Side-chain variants of a minibinder against Protein S100

The target is Protein S100 from Eupercaria, a member of the EF-hand family of calcium-binding proteins. The site considered here is largely helical, combining a nonpolar surface with several acidic side chains.

The target sequence is: MSDIVQAMVLLRDTFERYAKRDGDKDTLTKSELTKLFRTEFPGTGHRDEAALDDFFSELDSNGDGVVDFTEFVTLLATLAELYTEY

The starting binder, 92 residues long, is: SIFYALAAALAEYGGLDIIDTLKKVIDIRARILRRLVEKVGEDDDETTKRARKVLKEIKDIDPDDEDTLVEKLEELQRLVVELIRKKRERDN

Here is the predicted structure of the unmutated complex.
């Protein structure tokens, strides 16, 4: 199994642990995404959480209050490219 | 490019159509980059003016012309990296 596919598996497993909404384990709410970032990226502060709120609003294009896995992974990849922490 | 690599990985893992996935990735990245230009750009800044022009060009590109969209978004990303660097310098 390639490292890329393994990373996708890990990302999917992480996503699903936080997606607790009844009947819809394929989406994250704003609060679930915030909890995910707080837990999985320890050391982020309130400033980073405020930035996440802004990006959640952009990703939630239909206003239903959730983001799907593709949006989640794309957000992470874009942030990694823009704010690179090595 | 990262757009095609990301779309291919998501499509392969999820059993999705690669072109539909690429279109979604393009849309999401465009939304994120536009928001960043709004947050960190300045009206009298040459890099901001160019980023806004690229954003207008993206609106006029056929959604089915993924290659041109990716090219423009890569240009926009380079401009946004510069804007973030400039903002960090201003905040010091």
């Amino acid at each position: 199994m390639s490292d890329i596919v393994q990373a996708m598996v890990l990302l999917r497993d992480t996503f699903e642990r936080y997606a607790k909404r009844d009947g819809d384990k394929d989406t994250l709410t704003k609060s679930e995404l915030t909890k995910l970032f707080r837990t999985e990226f320890p050391g982020t502060g309130h400033r980073d959480e405020a930035a996440l709120d802004d990006f959640f609003s952009e990703l939630d294009s239909n206003g239903d209050g959730v983001v799907d896995f593709t949006e989640f992974v794309t957000l992470l990849a874009t942030l990694a490219e823009l704010y690179t922490e090595y | 490019s990262i757009f095609y690599a990301l779309a291919a990985a998501l499509a392969e893992y999820g059993g999705l159509d690669i072109i539909d996935t690429l279109k979604k990735v393009i849309d999401i990245r465009a939304r994120i980059l536009r928001r960043l230009v709004e947050k960190v750009g300045e009206d009298d800044d040459e890099t901001t003016k160019r980023a806004r022009k690229v954003l207008k060009e993206i609106k006029d590109i056929d959604p089915d012309d993924e290659d041109t969209l990716v090219e423009k978004l890569e240009e926009l990303q380079r401009l946004v990296v510069e804007l973030i660097r400039k903002k960090r310098e201003r905040d010091n």

Binder helix 1 lies against target M8, F69 and V73, helix 2 crosses target F55, L59, T74 and T78, and helix 4 reaches target E81, L82 and Y83. All structures, and all judgments of whether a mutation helps, harms or preserves binding, are computed rather than measured. Each trial is compared with the reference, the best design so far. Mutated positions always belong to the binder, and the residues they contact to the target.

Trial 1 changes I to L at position 28 and K to F at position 39, both in helix 2. I28 rests against target L59, T70, E71 and T74, while K39 forms a salt bridge with D54. Adding these mutations should make binding weaker. The variant cannot be placed reliably on the target, so its contacts offer no explanation.

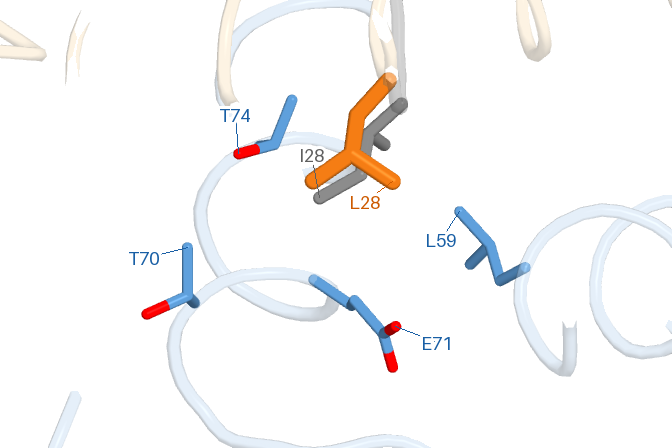
I to L at position 28 near target L59, T70, E71 and T74, with the old side chain gray, the new one orange and target residues blue. The close-ups each come from a single predicted structure, whose polar contacts are dashed; the text counts only contacts that most of the models share.

Trial 2 changes Y to A at position 13 and R to P at position 31. Y13, in helix 1, covers target M8, V9, R12 and F69, whereas R31 only grazes E58 and S61. The computed verdict is worse binding. No dependable pose emerges, but alanine may forfeit the ring's broad contact, and proline may distort helix 2.

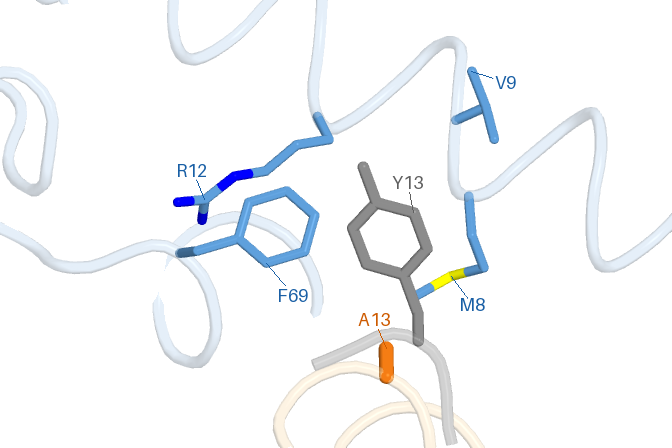
Y to A at position 13, with target M8, V9, R12 and F69.

Trial 3 changes R to T at position 31 and I to K at position 84. R31 skims target E58 and S61, and I84, in helix 4, leans on Y83. The pair is predicted to render the binder less potent. The bound arrangement is uncertain, though a charge at position 84 may suit its nonpolar contact poorly.

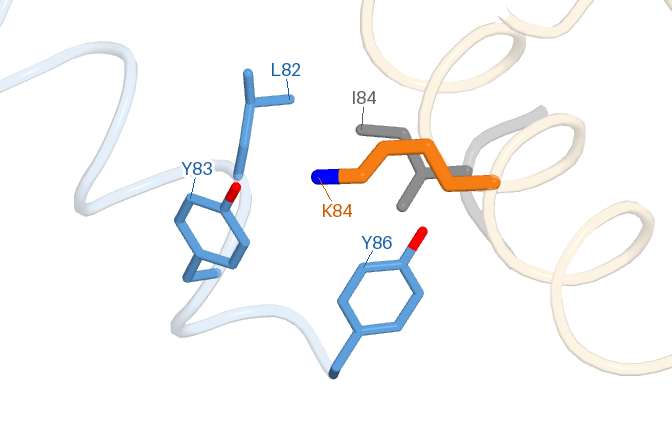
I to K at position 84, with target L82, Y83 and Y86.

Trial 4, still on the starting design, changes K to R at position 24 and I to M at position 84. K24, in helix 2, pairs with target D68 and touches T70 and E71; I84 meets Y83. Once both mutations are made, the modelled interaction is greatly strengthened, and this variant becomes the reference.

R24 forms salt bridges with both D68 and E71, and M84 spreads over L82, Y83 and Y86. Elsewhere, binder F3 gains contact with target A77 and T78, while binder R29 loses T74 and T78. Arginine's broad charged group and methionine's flexible reach could each contribute, but their shares cannot be separated.

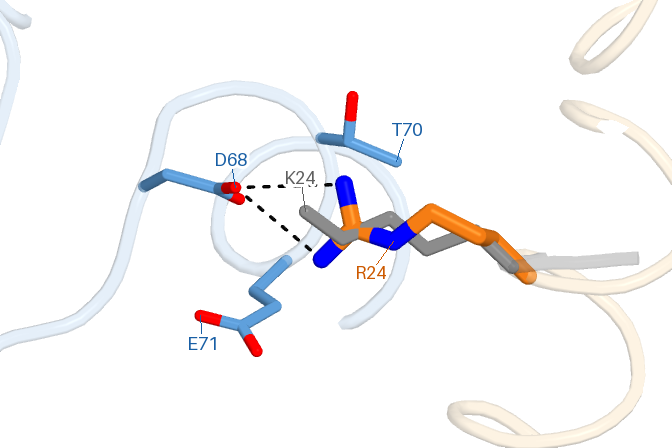
K to R at position 24, with target D68, T70 and E71.

Trial 5 changes I to V at position 2, where helix 1 just brushes target E81. The mutation leaves predicted affinity about as it is, and is not kept. V2 settles against E81, suggesting that either branched side chain serves here.

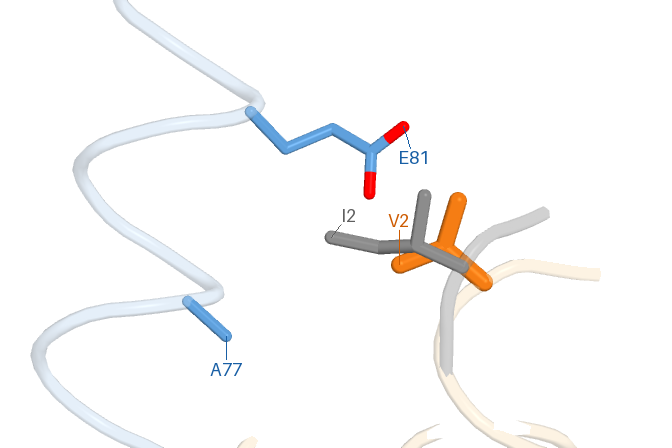
I to V at position 2, with target A77 and E81.

Trial 6 changes K to M at position 39, replacing a lysine that touches target A51 and pairs with D54. Adding this mutation should make binding tighter, and it is carried forward. M39 gives up the salt bridge but lies against both A51 and F55. Covering this nonpolar patch is probably worth more than an ion pair that competes with water.

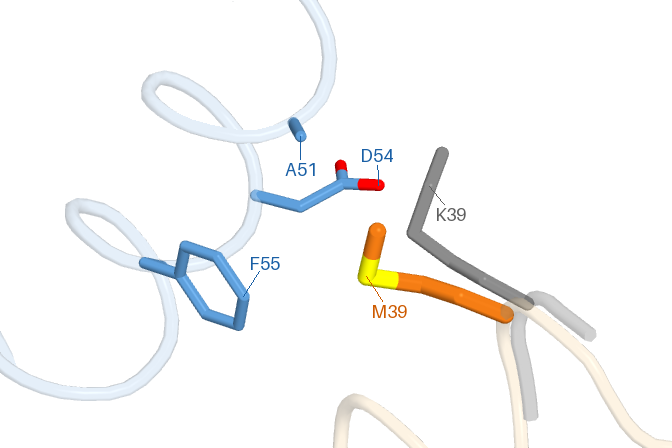
K to M at position 39, with target A51, D54 and F55.

Trial 7 changes L to F at position 36, where helix 2 meets target F55. The prediction is essentially no difference, so leucine stays. F36 reaches L79 and L82 as well as F55, and the contacts do not explain why this wider reach brings no gain.

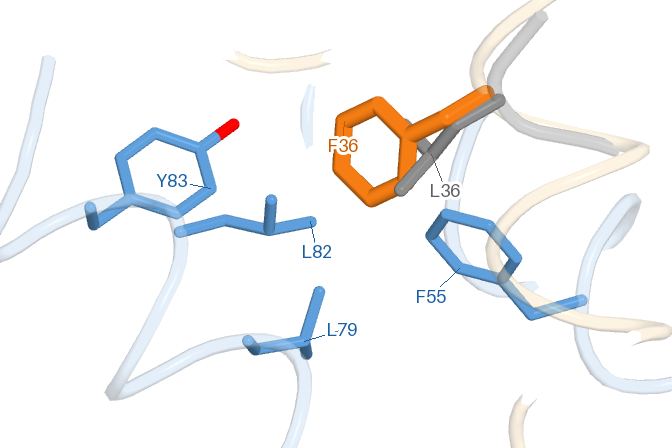
L to F at position 36, with target F55, L79, L82 and Y83.

Trial 8 changes I to T at position 28 and M to W at position 39. I28 contacts target L59, T70, E71 and T74, and M39 contacts A51 and F55. Together the mutations are expected to render the binder less potent. T28 retains only E71 and T74, and W39 only F55. Threonine may be too small and polar, or tryptophan too bulky, or both.

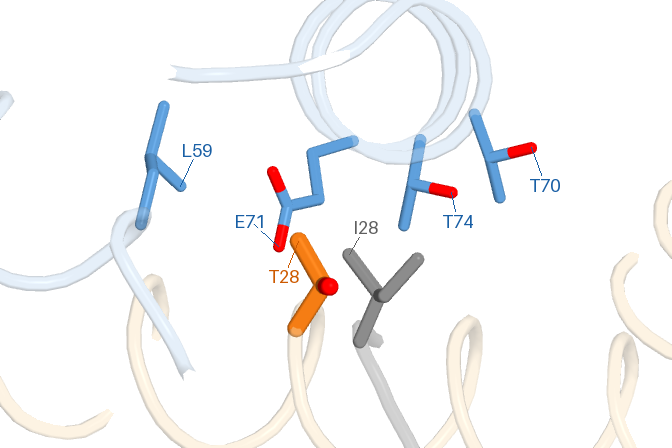
I to T at position 28, with target L59, T70, E71 and T74.

Trial 9 changes R to A at position 35 and M to L at position 84. R35, in helix 2, pairs with target D54 and lies along F55; M84 spans L82, Y83 and Y86. Once these are made, the predicted interaction is undermined. A35 touches F55, E58 and L59 but cannot form a salt bridge, and L84 keeps only Y86. Either loss could be responsible.

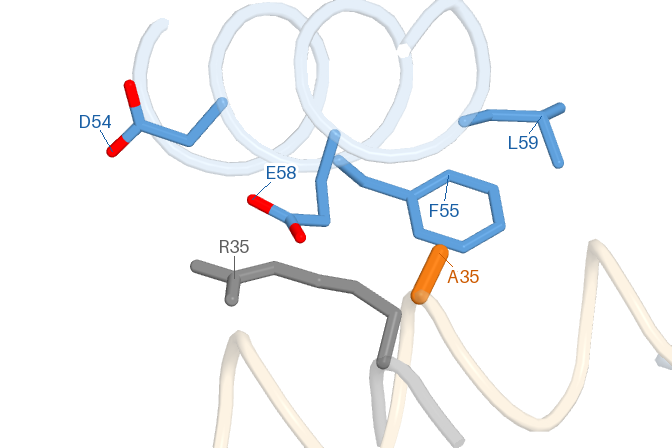
R to A at position 35, with target D54, F55, E58 and L59.

Trial 10 changes F to L at position 3 and M to V at position 84. F3, in helix 1, rests on target A77, T78 and E81, and M84 on L82, Y83 and Y86. The combination weakens computed affinity. L3 makes no lasting contact and V84 reaches only L82, so both smaller side chains seem to fall short of the surface previously covered.

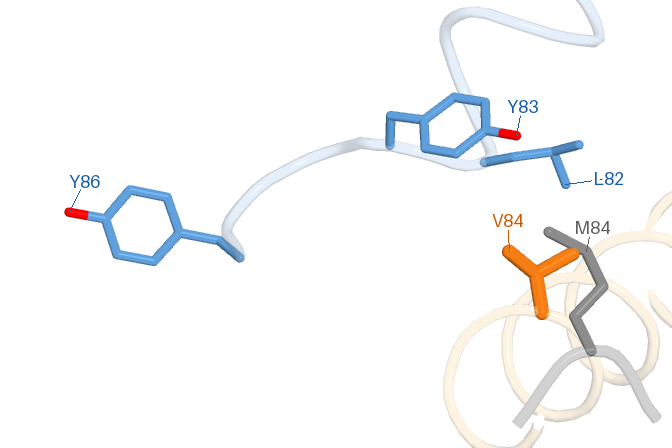
M to V at position 84, with target L82, Y83 and Y86.

Trial 11 changes I to N at position 28 and R to Y at position 88. I28 sits among target L59, T70, E71 and T74, while R88, in helix 4, lies against Y86. Adding the pair should make binding weaker. N28 loses T70 and E71, and Y88 scarcely reaches Y86. Enclosing a polar amide may be costly, although the diminished contact at position 88 could also matter.

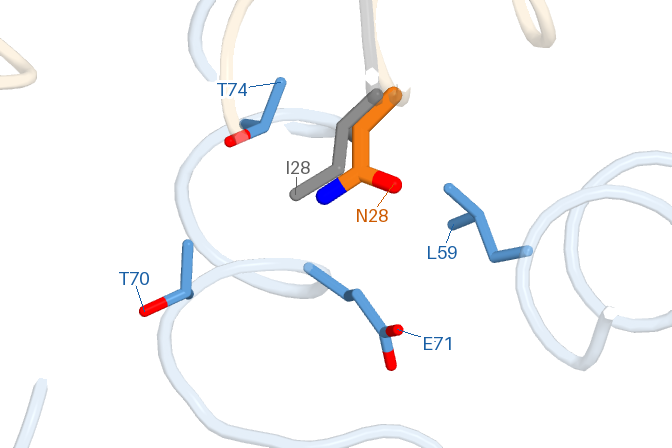
I to N at position 28, with target L59, T70, E71 and T74.

Trial 12 changes R to Y at position 24, where arginine bridges target D68 and E71 and touches T70. The computed verdict is about the same binding, and arginine is retained. Y24 lies against the same residues and hydrogen bonds to both acids, which plausibly compensates for the lost salt bridges.

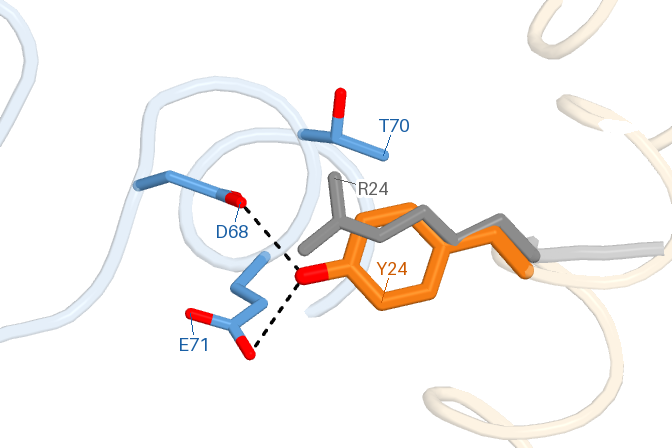
R to Y at position 24, with target D68, T70 and E71.

Trial 13 changes M to Y at position 39, where methionine covers target A51 and F55. This is predicted to render the binder less potent. Y39 leaves both partners and only grazes D54, suggesting that a rigid ring cannot settle where the flexible chain does. The earlier F and W variants agree, though each carried a second mutation.

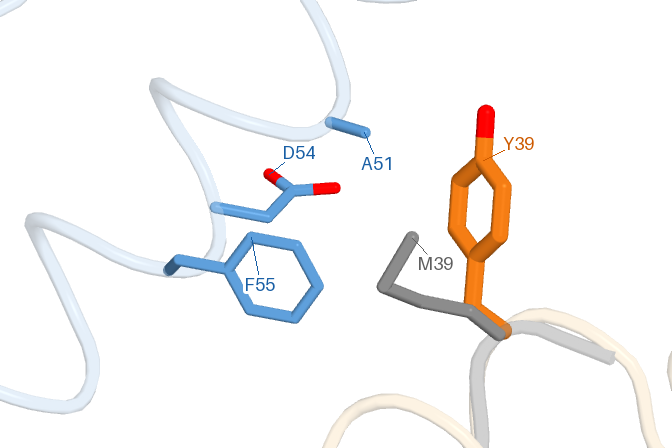
M to Y at position 39, with target A51, D54 and F55.

Trial 14 changes A to G at position 9 and R to D at position 34. A9, in helix 1, touches target M8, and R34, in helix 2, pairs with E58. Once both are made, the modelled interaction is weakened. G9 hardly meets M8, and D34 has no stable partner. Glycine may loosen its helix, while aspartate probably replaces attraction to E58 with repulsion.

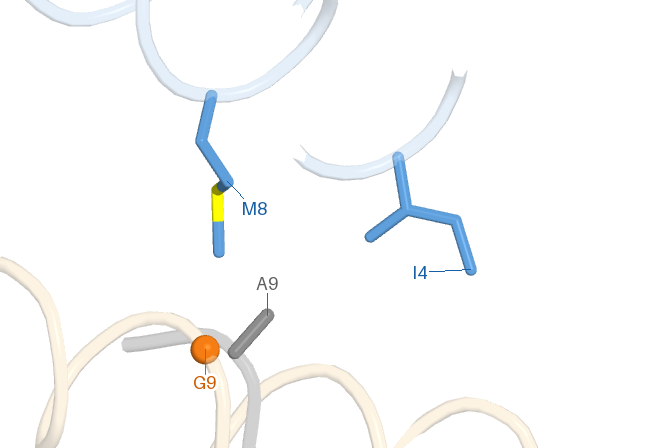
A to G at position 9, with target I4 and M8.

Trial 15 changes R to F at position 24 and I to Y at position 28. R24 bridges target D68 and E71, and I28 contacts L59, T70, E71 and T74. The pair sharply weakens predicted affinity. F24 touches T70 and E71 but cannot hydrogen bond to the acids. Y28 bonds to the backbone of L59 and loses T70, while binder helix 1 sheds contacts with target M8, V9 and F69. Lost polar pairing and crowding at position 28 may compound one another.

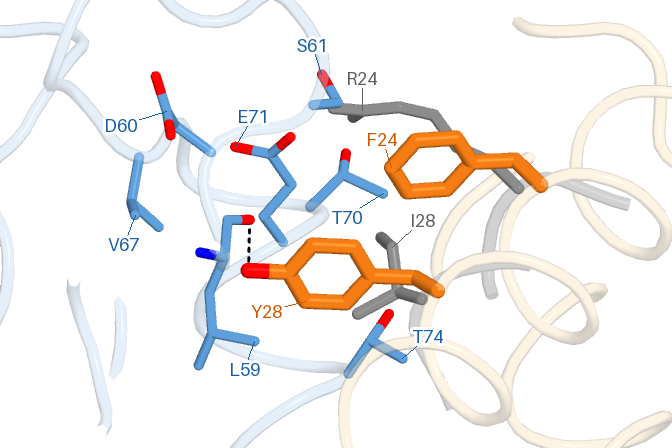
I to Y at position 28 and R to F at position 24, with target residues including L59, T70, E71 and T74.

Trial 16 changes G to Q at position 14 and Q to R at position 77. G14, in helix 1, has no persistent contact; Q77, in helix 4, hydrogen bonds to target E81 and E85 and touches L82. The prediction is better binding, and both mutations enter the reference. Q14 rests on F69 and hydrogen bonds to T70, while R77 forms salt bridges with E81 and E85. Either gain may explain the result, which comes despite binder E74 now lying near the like-charged target E81.

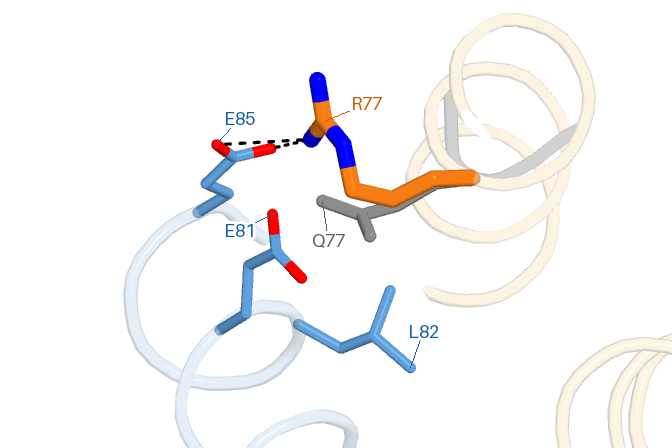
Q to R at position 77, with target E81, L82 and E85.

The best design overall is that of trial 16, which differs from the start by carrying Q14, R24, M39, R77 and M84, and is predicted to bind far better.

Its sequence is: SIFYALAAALAEYQGLDIIDTLKRVIDIRARILRRLVEMVGEDDDETTKRARKVLKEIKDIDPDDEDTLVEKLEELRRLVVELMRKKRERDN

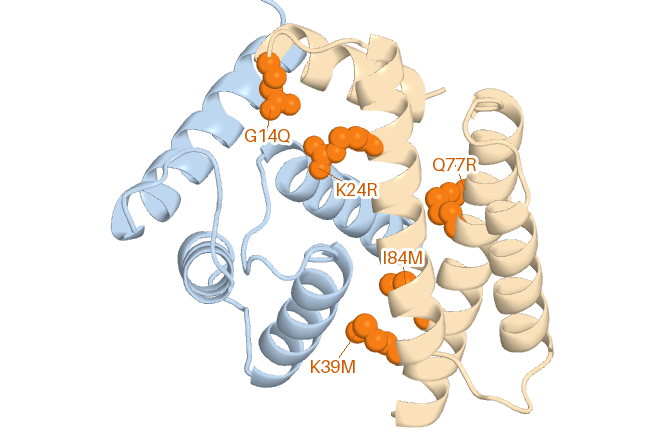
The final complex, with the target pale blue, the binder pale orange and side chains that differ from the start as orange spheres.

The predictions favor a nonpolar core flanked by partners for the target's acids. Binder L10 and Y13 cover the region around target M8, and binder I28, I32, L33 and L36 cover target F55, L59, T74, T78 and L82. Flexible methionine suits position 39, against A51 and F55, and apparently position 84, against L82, Y83 and Y86. Arginine at positions 24, 34 and 77 meets target D68 and E71, E58, and E81 and E85 respectively, although a hydrogen-bonding tyrosine does about as well at 24. Glutamine at 14 adds a polar contact with target T70, and positions 2 and 36 tolerate the nonpolar exchanges tried.

The predictions disfavor an aromatic ring at 39, most clearly tyrosine. On the less certain evidence of paired mutations, they also argue against replacing binder I28 or M84, shrinking F3, Y13 or R35, putting an acid at 34 or a wholly nonpolar ring at 24, and introducing proline or glycine into the interface helices.